# Side-chain edits in a nanobody against a Corynebacterium DUF1902 protein

The starting design was a 118-residue nanobody (VHH), modelled with both its framework and its CDR loops against a DUF1902 domain-containing protein from Corynebacterium. All structures and binding outcomes here were computed, not measured.

Target sequence: MNRFTATVEYSSGWWVGQLEEDAGVIVQARSVEQLRNEFREALRLFPELTAHPATAHIEITVVGEAGGAGSTS

Starting design: EVQLVESGGGLVQPGGSLTLSCAASGFDFSDYIMAWYRQAPGKKRELVAGISIDGDPLYMDSVKGRFTISRDNAKNSVYLQMNSLRAEDTAVYYCAARNRAEGGKQYWGQGTLVTVSS

In silico complex, binder last:
Amino acid sequence: MNRFTATVEYSSGWWVGQLEEDAGVIVQARSVEQLRNEFREALRLFPELTAHPATAHIEITVVGEAGGAGSTS
Amino acid sequence: EVQLVESGGGLVQPGGSLTLSCAASGFDFSDYIMAWYRQAPGKKRELVAGISIDGDPLYMDSVKGRFTISRDNAKNSVYLQMNSLRAEDTAVYYCAARNRAEGGKQYWGQGTLVTVSS
């Protein structure tokens, strides 16, 4: 399945995220929705991870603050 | 043996420009996806720009419109032209190479420091 999990954090006006599936997929954006788009763009450089980067499903897990117990995934 | 050697880093004022270069050896350069990453102090390394084997560039939003990636397969080199530099661009910049046929193994250079300070 074309599905990935990202851990993300907010710092100084930017959301920064990294894929769990490959530590080399690290991106930043001004909003979480833009961050998903950045992940999909970056996956174009990782053809071994997906043949369909533009339609990848990115599940977001926020670290450091907003990820209350059991409420995200 | 695979080697990636970055150069061109330095101290520059905000609004200034720098060109980073990465010279590659030890592999068939034309078969590798090339990318630039950066790591600011206290932060995780992040993707900045990449270029496919067909020469198609890709930029993260934080640098789009300011940075230009290019490759010259005859010289086994990839370049990053950085314009309109900001303090937040301060980082060690790393060249990376990836070939999908090797299971996605990624090779790294040693990094070159770019400092943007008034």

Numbering runs sequentially along each chain rather than following an antibody scheme, and all edits are in the binder.

In the framework, Leu47 made a backbone-to-backbone hydrogen bond with target strand residue Ile26, Tyr37 bonded to the backbone of target Gly24, and Met60 rested on target Val27 and Ala42. Leu58 in CDR2 lay along a target helix that includes Leu45, which Ile33 in CDR1 also touched. From CDR3, Arg98 and Arg100 reached the target loop just after that helix.

## 1. A35L+I51M+R98V

Ala35 in CDR1 had no stable target contact, and Ile51 in CDR2 only grazed target Leu45. Arg98 formed salt bridges with target Asp22 and Glu48 and lay against target Phe46. With the three edits together, predicted binding was strongly disfavoured relative to the start.

The variant could not be placed reliably on the target. Losing the salt bridges was a plausible cause, though this design could not separate the edits.

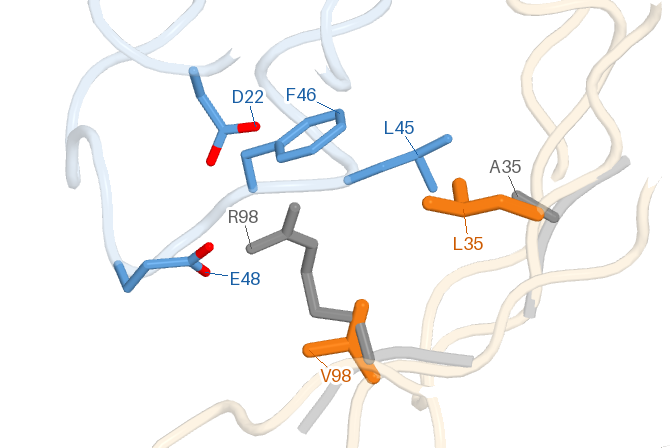
R98V and A35L laid onto the earlier pose near target Asp22, Leu45, Phe46 and Glu48, with old side chains gray, new ones orange and target residues blue. Only one of the repeated predictions is pictured each time, with dashes for its possible hydrogen bonds; the text follows the consensus of the predictions, so the two can differ.

## 2. I51Y+R98F+R100S

This design put aromatic rings in place of Ile51, beside target Leu45, and the salt-bridging Arg98. It also shortened Arg100, which leaned on target Pro47. Introduced into the starting design, the edits produced a large loss in predicted binding.

No dependable pose emerged. Removing both arginines may have left CDR3 poorly matched to an acidic patch, although the bulky tyrosine could also have contributed.

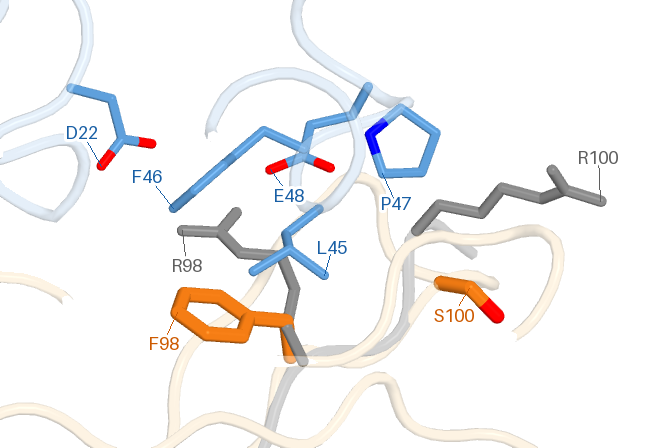
R98F and R100S laid onto the earlier pose, with target Asp22, Leu45, Phe46, Pro47 and Glu48.

## 3. R98D

Here only Arg98 changed, reversing the charge that had paired with target Asp22 and Glu48. Against the start, the prediction came out worse.

The pose was uncertain, but aspartate would be expected to lack arginine's reach and to repel those carboxylates.

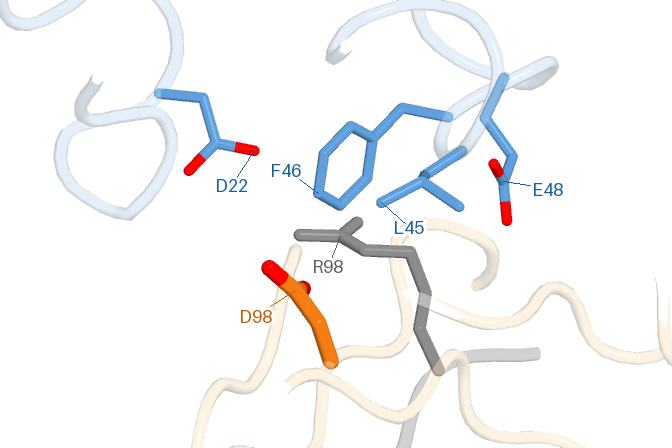
R98D with target Asp22, Leu45, Phe46 and Glu48.

## 4. G104H

Gly104 in CDR3, which just brushed target Glu48, became histidine. The variant was predicted to bind about as tightly as the start, which remained the working design.

His104 lay against target Asp22 and hydrogen-bonded to it. The new bond may only have repaid the cost of taking polar groups out of water.

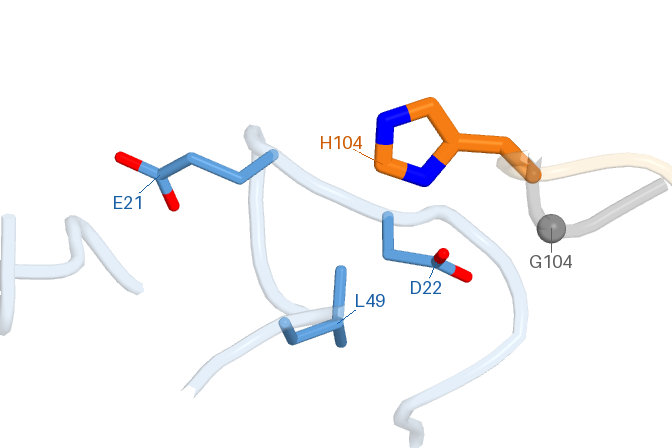
G104H with the old binder laid onto the new pose, near target Glu21, Asp22 and Leu49.

## 5. L58V

Leu58, here shortened to valine, had touched Glu41, Ala42, Arg44 and Leu45 on the target helix. Affinity was estimated to be higher than that of the start, and L58V entered the working design.

Val58 kept target Glu41, Arg44 and Leu45 but gave up Ala42, and binder Asp61 stopped packing against target Glu38. Lost contacts do not readily explain a gain; perhaps the compact side chain sat more comfortably on the helix.

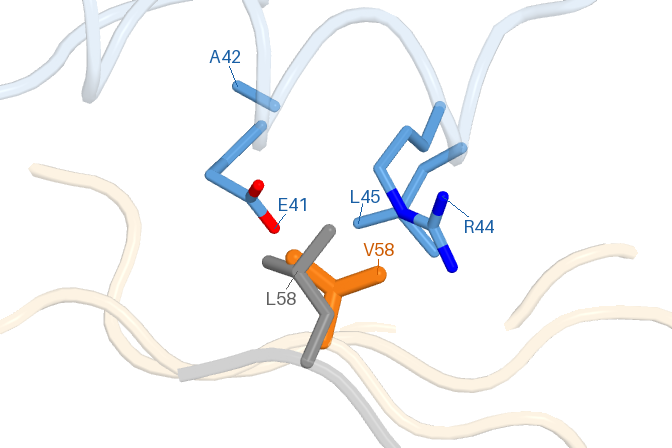
L58V with target Glu41, Ala42, Arg44 and Leu45.

## 6. S52R+R98A+R100A

Ser52 in CDR2 lightly touched target Leu45, Arg98 paired with target Asp22 and Glu48, and Arg100 met target Pro47. What these edits produced was much weaker predicted binding than in the working design.

Arg52 packed against target Arg44 and Leu45 and bonded to the former's backbone, bringing like charges close. Ala98 only skimmed target Phe46, as Ala100 did target Glu48. Among other shifts, binder Asp56 gained a salt bridge to target Arg44, while binder Tyr37 lost its packing against target Gly24. The additions apparently could not offset the stripped CDR3 contacts and possible repulsion.

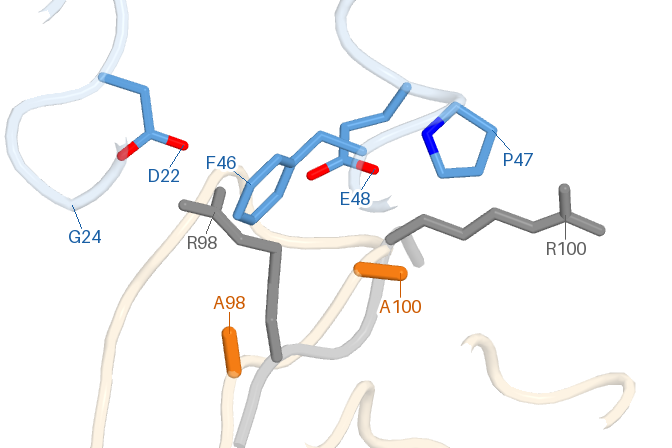
R98A and R100A with target Asp22, Gly24, Phe46, Pro47 and Glu48.

## 7. G103E

Gly103 in CDR3 had no lasting contact with the target. With glutamate there, the predicted interaction was essentially unaffected, and the edit was not kept.

Glu103 found no steady partner either, which probably made its charge tolerable. Binder Lys44 and Leu47 picked up packing against target Val16 and Leu45, respectively, without evident benefit.

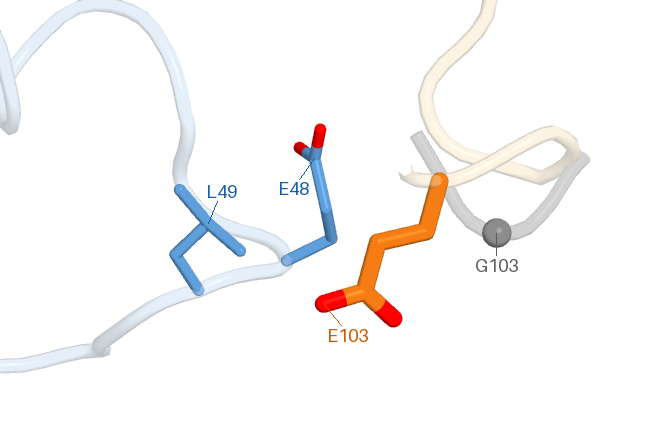
G103E with target Glu48 and Leu49.

## 8. R100P

Arg100 had rested against target Pro47. Introduced into the working design, proline at this position produced a gain in predicted binding and was carried forward with L58V.

Pro100 touched both Pro47 and Glu48 of the target. Binder Arg98 lost its salt bridge to target Asp22 and gained a hydrogen bond to the backbone of target Leu45, a residue that binder Leu47 now also packed against. Proline restricts the backbone, so it may have steadied CDR3 in a shape suited to the target loop.

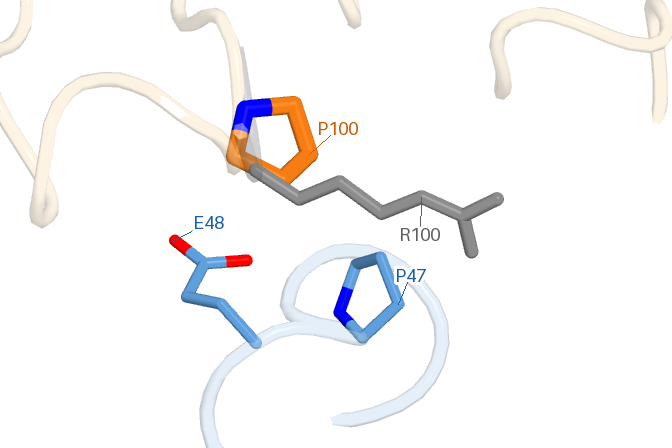
R100P with target Pro47 and Glu48.

## 9. G50L

Gly50 in CDR2, in marginal contact with target Leu45, became leucine. Compared with the working design, the computed result was far worse.

No reliable binding arrangement was found. A hydrophobic group beside target Leu45 might look attractive, but glycine probably provided the room that this residue needed.

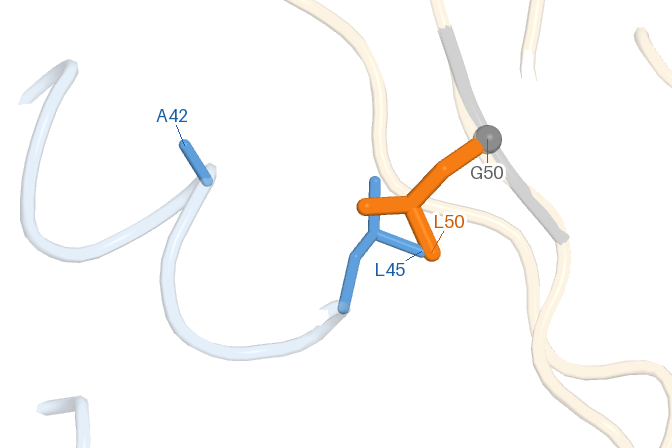
G50L laid onto the earlier pose, with target Ala42 and Leu45.

## 10. R98L

Arg98 now bonded to the backbone of target Leu45, packed against target Phe46 and paired with target Glu48. The leucine variant was predicted to bind far less tightly than the working design.

Its placement was unresolved. Leucine can supply nonpolar packing but no side-chain hydrogen bond or charge, suggesting that arginine's polar tip mattered.

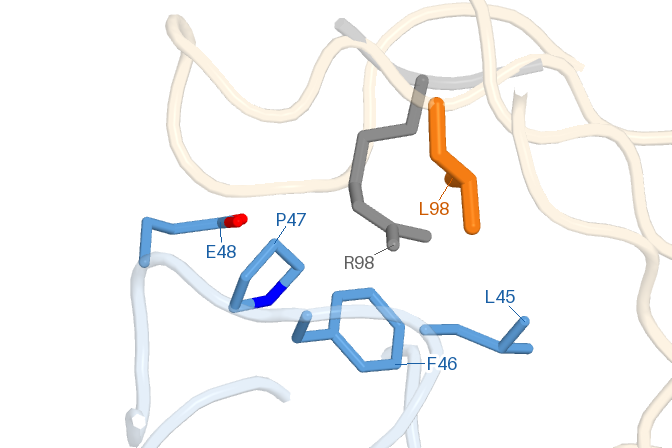
R98L with target Leu45, Phe46, Pro47 and Glu48.

## 11. S52F

Ser52, which scarcely reached target Leu45, was enlarged to phenylalanine. Affinity was estimated to be lower than that of the working design, so serine stayed.

Phe52 made only glancing contact with target Arg44, Leu45 and Pro47. The rigid ring seemingly added bulk without settling against any of them.

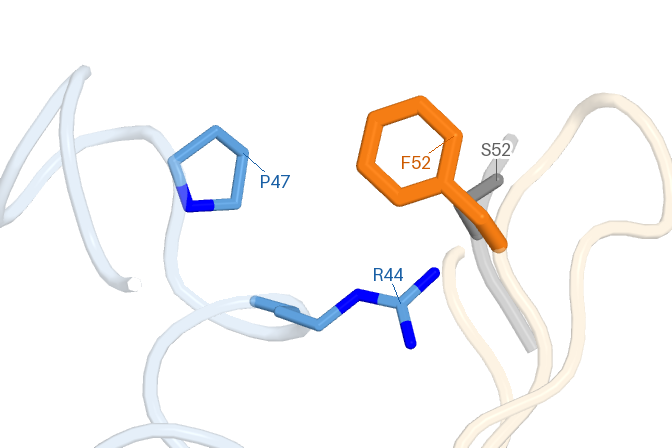
S52F with target Arg44 and Pro47.

## 12. G50I

Isoleucine replaced Gly50 at the edge of target Leu45. What the edit produced was far weaker modelled binding than in the working design.

There was no trustworthy pose to inspect. Isoleucine branches right next to the backbone and, like leucine, probably crowded the target helix.

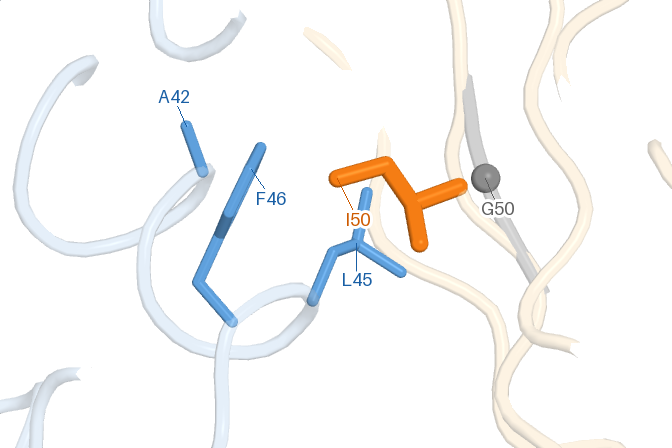
G50I laid onto the earlier pose, with target Ala42, Leu45 and Phe46.

## 13. R98V

Valine, this time as a lone edit, replaced the arginine that engaged target Leu45, Phe46 and Glu48. Relative to the working design, predicted binding was heavily disfavoured.

The complex had no well-defined pose, plausibly because valine offered neither reach nor charge. This edit might therefore have sufficed for the loss in design 1, although the background differed.

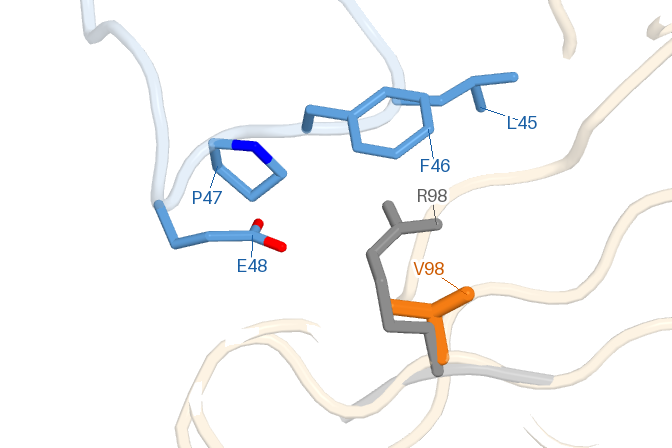
R98V laid onto the earlier pose, with target Leu45, Phe46, Pro47 and Glu48.

## 14. D56T

Asp56 in CDR2, which had no persistent target contact in the working design, became threonine. The two designs were predicted to be roughly equivalent, and aspartate was retained.

Thr56 merely grazed target Arg44, presumably too lightly to matter.

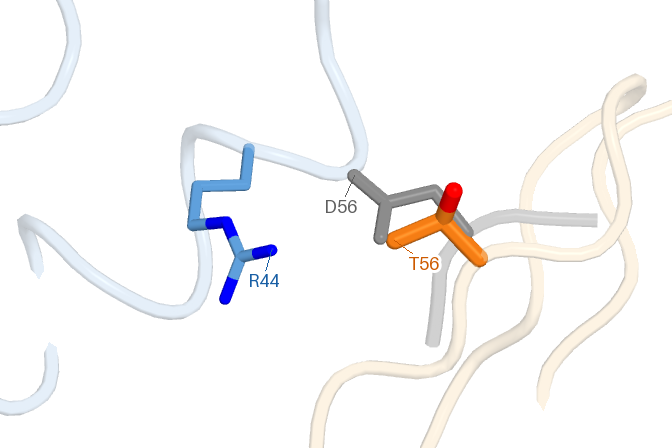
D56T with target Arg44.

## 15. G50M

Gly50, still just touching target Leu45, was exchanged for methionine. The modelled complex bound much less tightly than that of the working design.

No convincing pose resulted. That a flexible, unbranched side chain also fared badly pointed to a lack of space more than to a problem with branching.

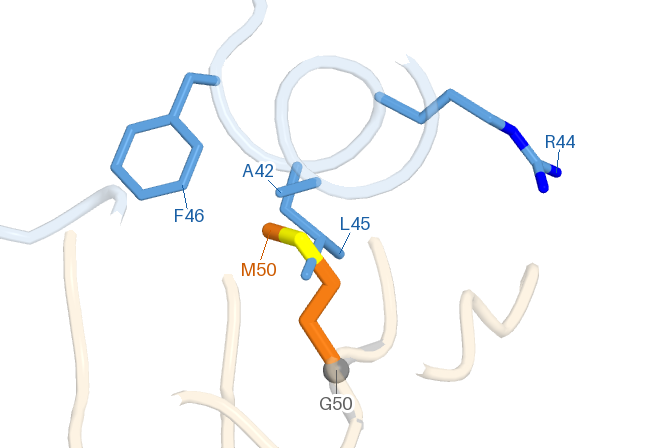
G50M laid onto the earlier pose, with target Ala42, Arg44, Leu45 and Phe46.

## 16. I33V+S52L+G103P

Each CDR received an edit. Ile33 had packed against target Leu45 and Pro47, Ser52 had brushed target Leu45, and Gly103 had no regular partner. Together the edits produced a gain in predicted binding, and all three joined the working design.

Val33 kept target Leu45 but let go of Pro47. Leu52 packed against target Leu45, and Pro103 against target Glu48. Better hydrophobic cover for the helix and a stiffer CDR3 were plausible reasons, but no edit could be credited alone.

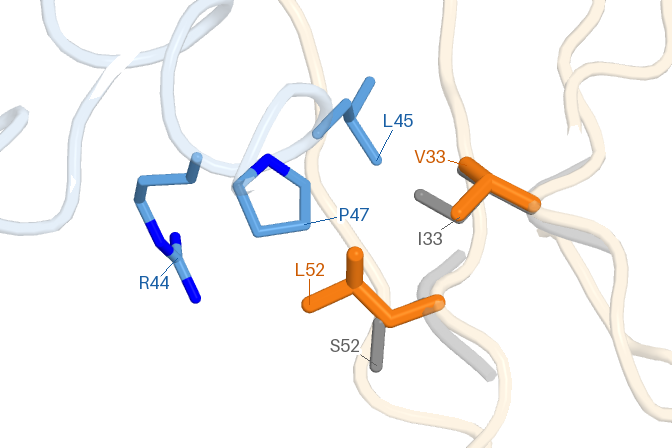
I33V and S52L with target Arg44, Leu45 and Pro47.

## 17. G50V

In the updated working design, Gly50 still made faint contact with target Leu45. With valine there, affinity was estimated to be far lower.

The variant could not be positioned with confidence. Even this smaller side chain appeared to exceed the available room.

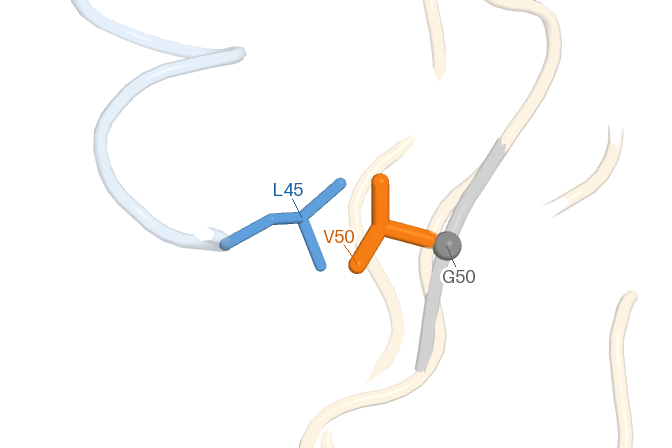
G50V laid onto the earlier pose, with target Leu45.

## 18. G50L+V58H+P100K

Gly50 bordered target Leu45, Val58 lay against target Arg44 and Leu45, and Pro100 against target Pro47 and Glu48. Replacing all three produced much weaker predicted binding than in the working design.

The pose was too uncertain to assign contacts. G50L had already caused a large loss alone, so little could be inferred about His58 or Lys100.

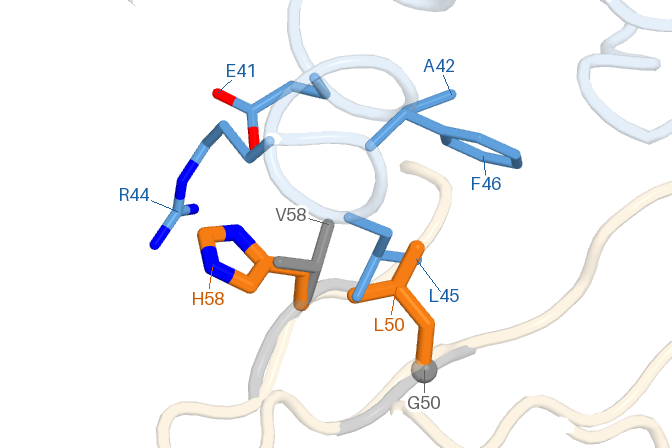
V58H and G50L laid onto the earlier pose, with target Glu41, Ala42, Arg44, Leu45 and Phe46.

## 19. D56T+V58D+R98V

Asp56 by now formed a salt bridge with target Arg44. Val58 covered target Arg44 and Leu45, and Arg98 held target Leu45, Phe46 and Glu48. Under these edits, predicted binding was sharply disfavoured, and the working design stood.

No credible pose was obtained. R98V could have accounted for the loss, though removing the Asp56 salt bridge and placing a carboxylate beside target Leu45 may have added to it.

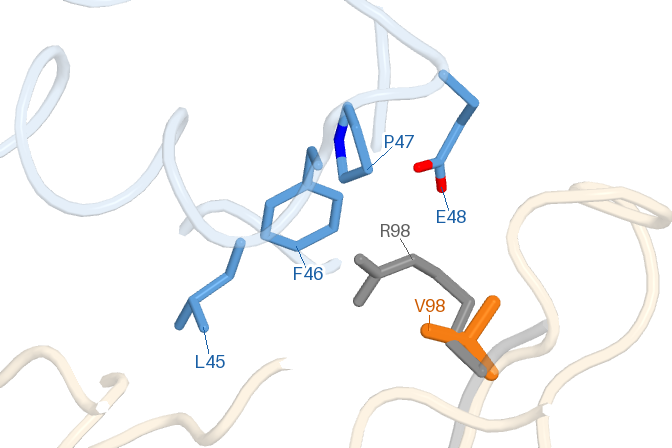
R98V laid onto the earlier pose, with target Leu45, Phe46, Pro47 and Glu48.

## The best design and what this target wants

The best design carried I33V+S52L+L58V+R100P+G103P. It was predicted to bind far better than the start, with a confidently modelled interface.

Final design: EVQLVESGGGLVQPGGSLTLSCAASGFDFSDYVMAWYRQAPGKKRELVAGILIDGDPVYMDSVKGRFTISRDNAKNSVYLQMNSLRAEDTAVYYCAARNPAEPGKQYWGQGTLVTVSS

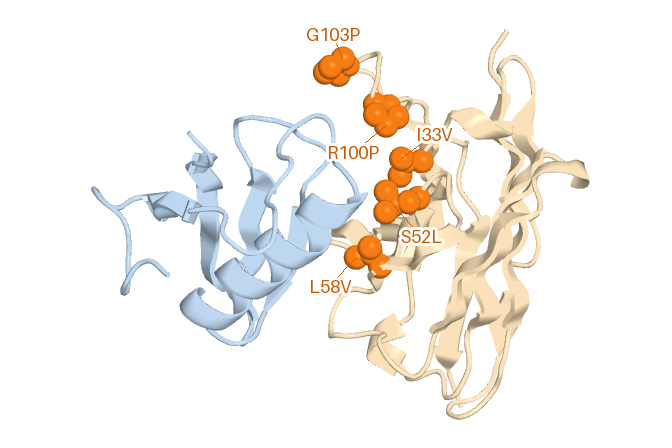
The final complex, with the target pale blue, the binder pale orange and side chains that differ from the start as orange spheres.

The predictions favoured a close hydrophobic fit around target Leu45, supplied by binder Val33, Leu47, Leu52 and Val58, with Gly50 apparently leaving space. Valine was preferred to leucine at position 58, whereas Val33 and Leu52 were supported only as part of a combination.

The framework contacts were never edited, so their individual worth was untested. In the final model, binder Tyr37 and Leu47 bonded to the target backbone at Gly24 and Ile26. Binder Glu46 bonded to target Gln28, and binder Met60 covered target Val27, Glu41 and Ala42.

In CDR3, the predictions favoured arginine at 98, which combined a salt bridge to target Glu48, a hydrogen bond to the backbone of target Leu45 and packing against target Phe46. They also favoured proline at 100 against the target loop, with less direct support for proline at 103.

On these predictions, the edits to avoid were hydrophobic side chains of valine's size or larger at binder position 50, hydrophobic or acidic replacements for Arg98, and phenylalanine at 52.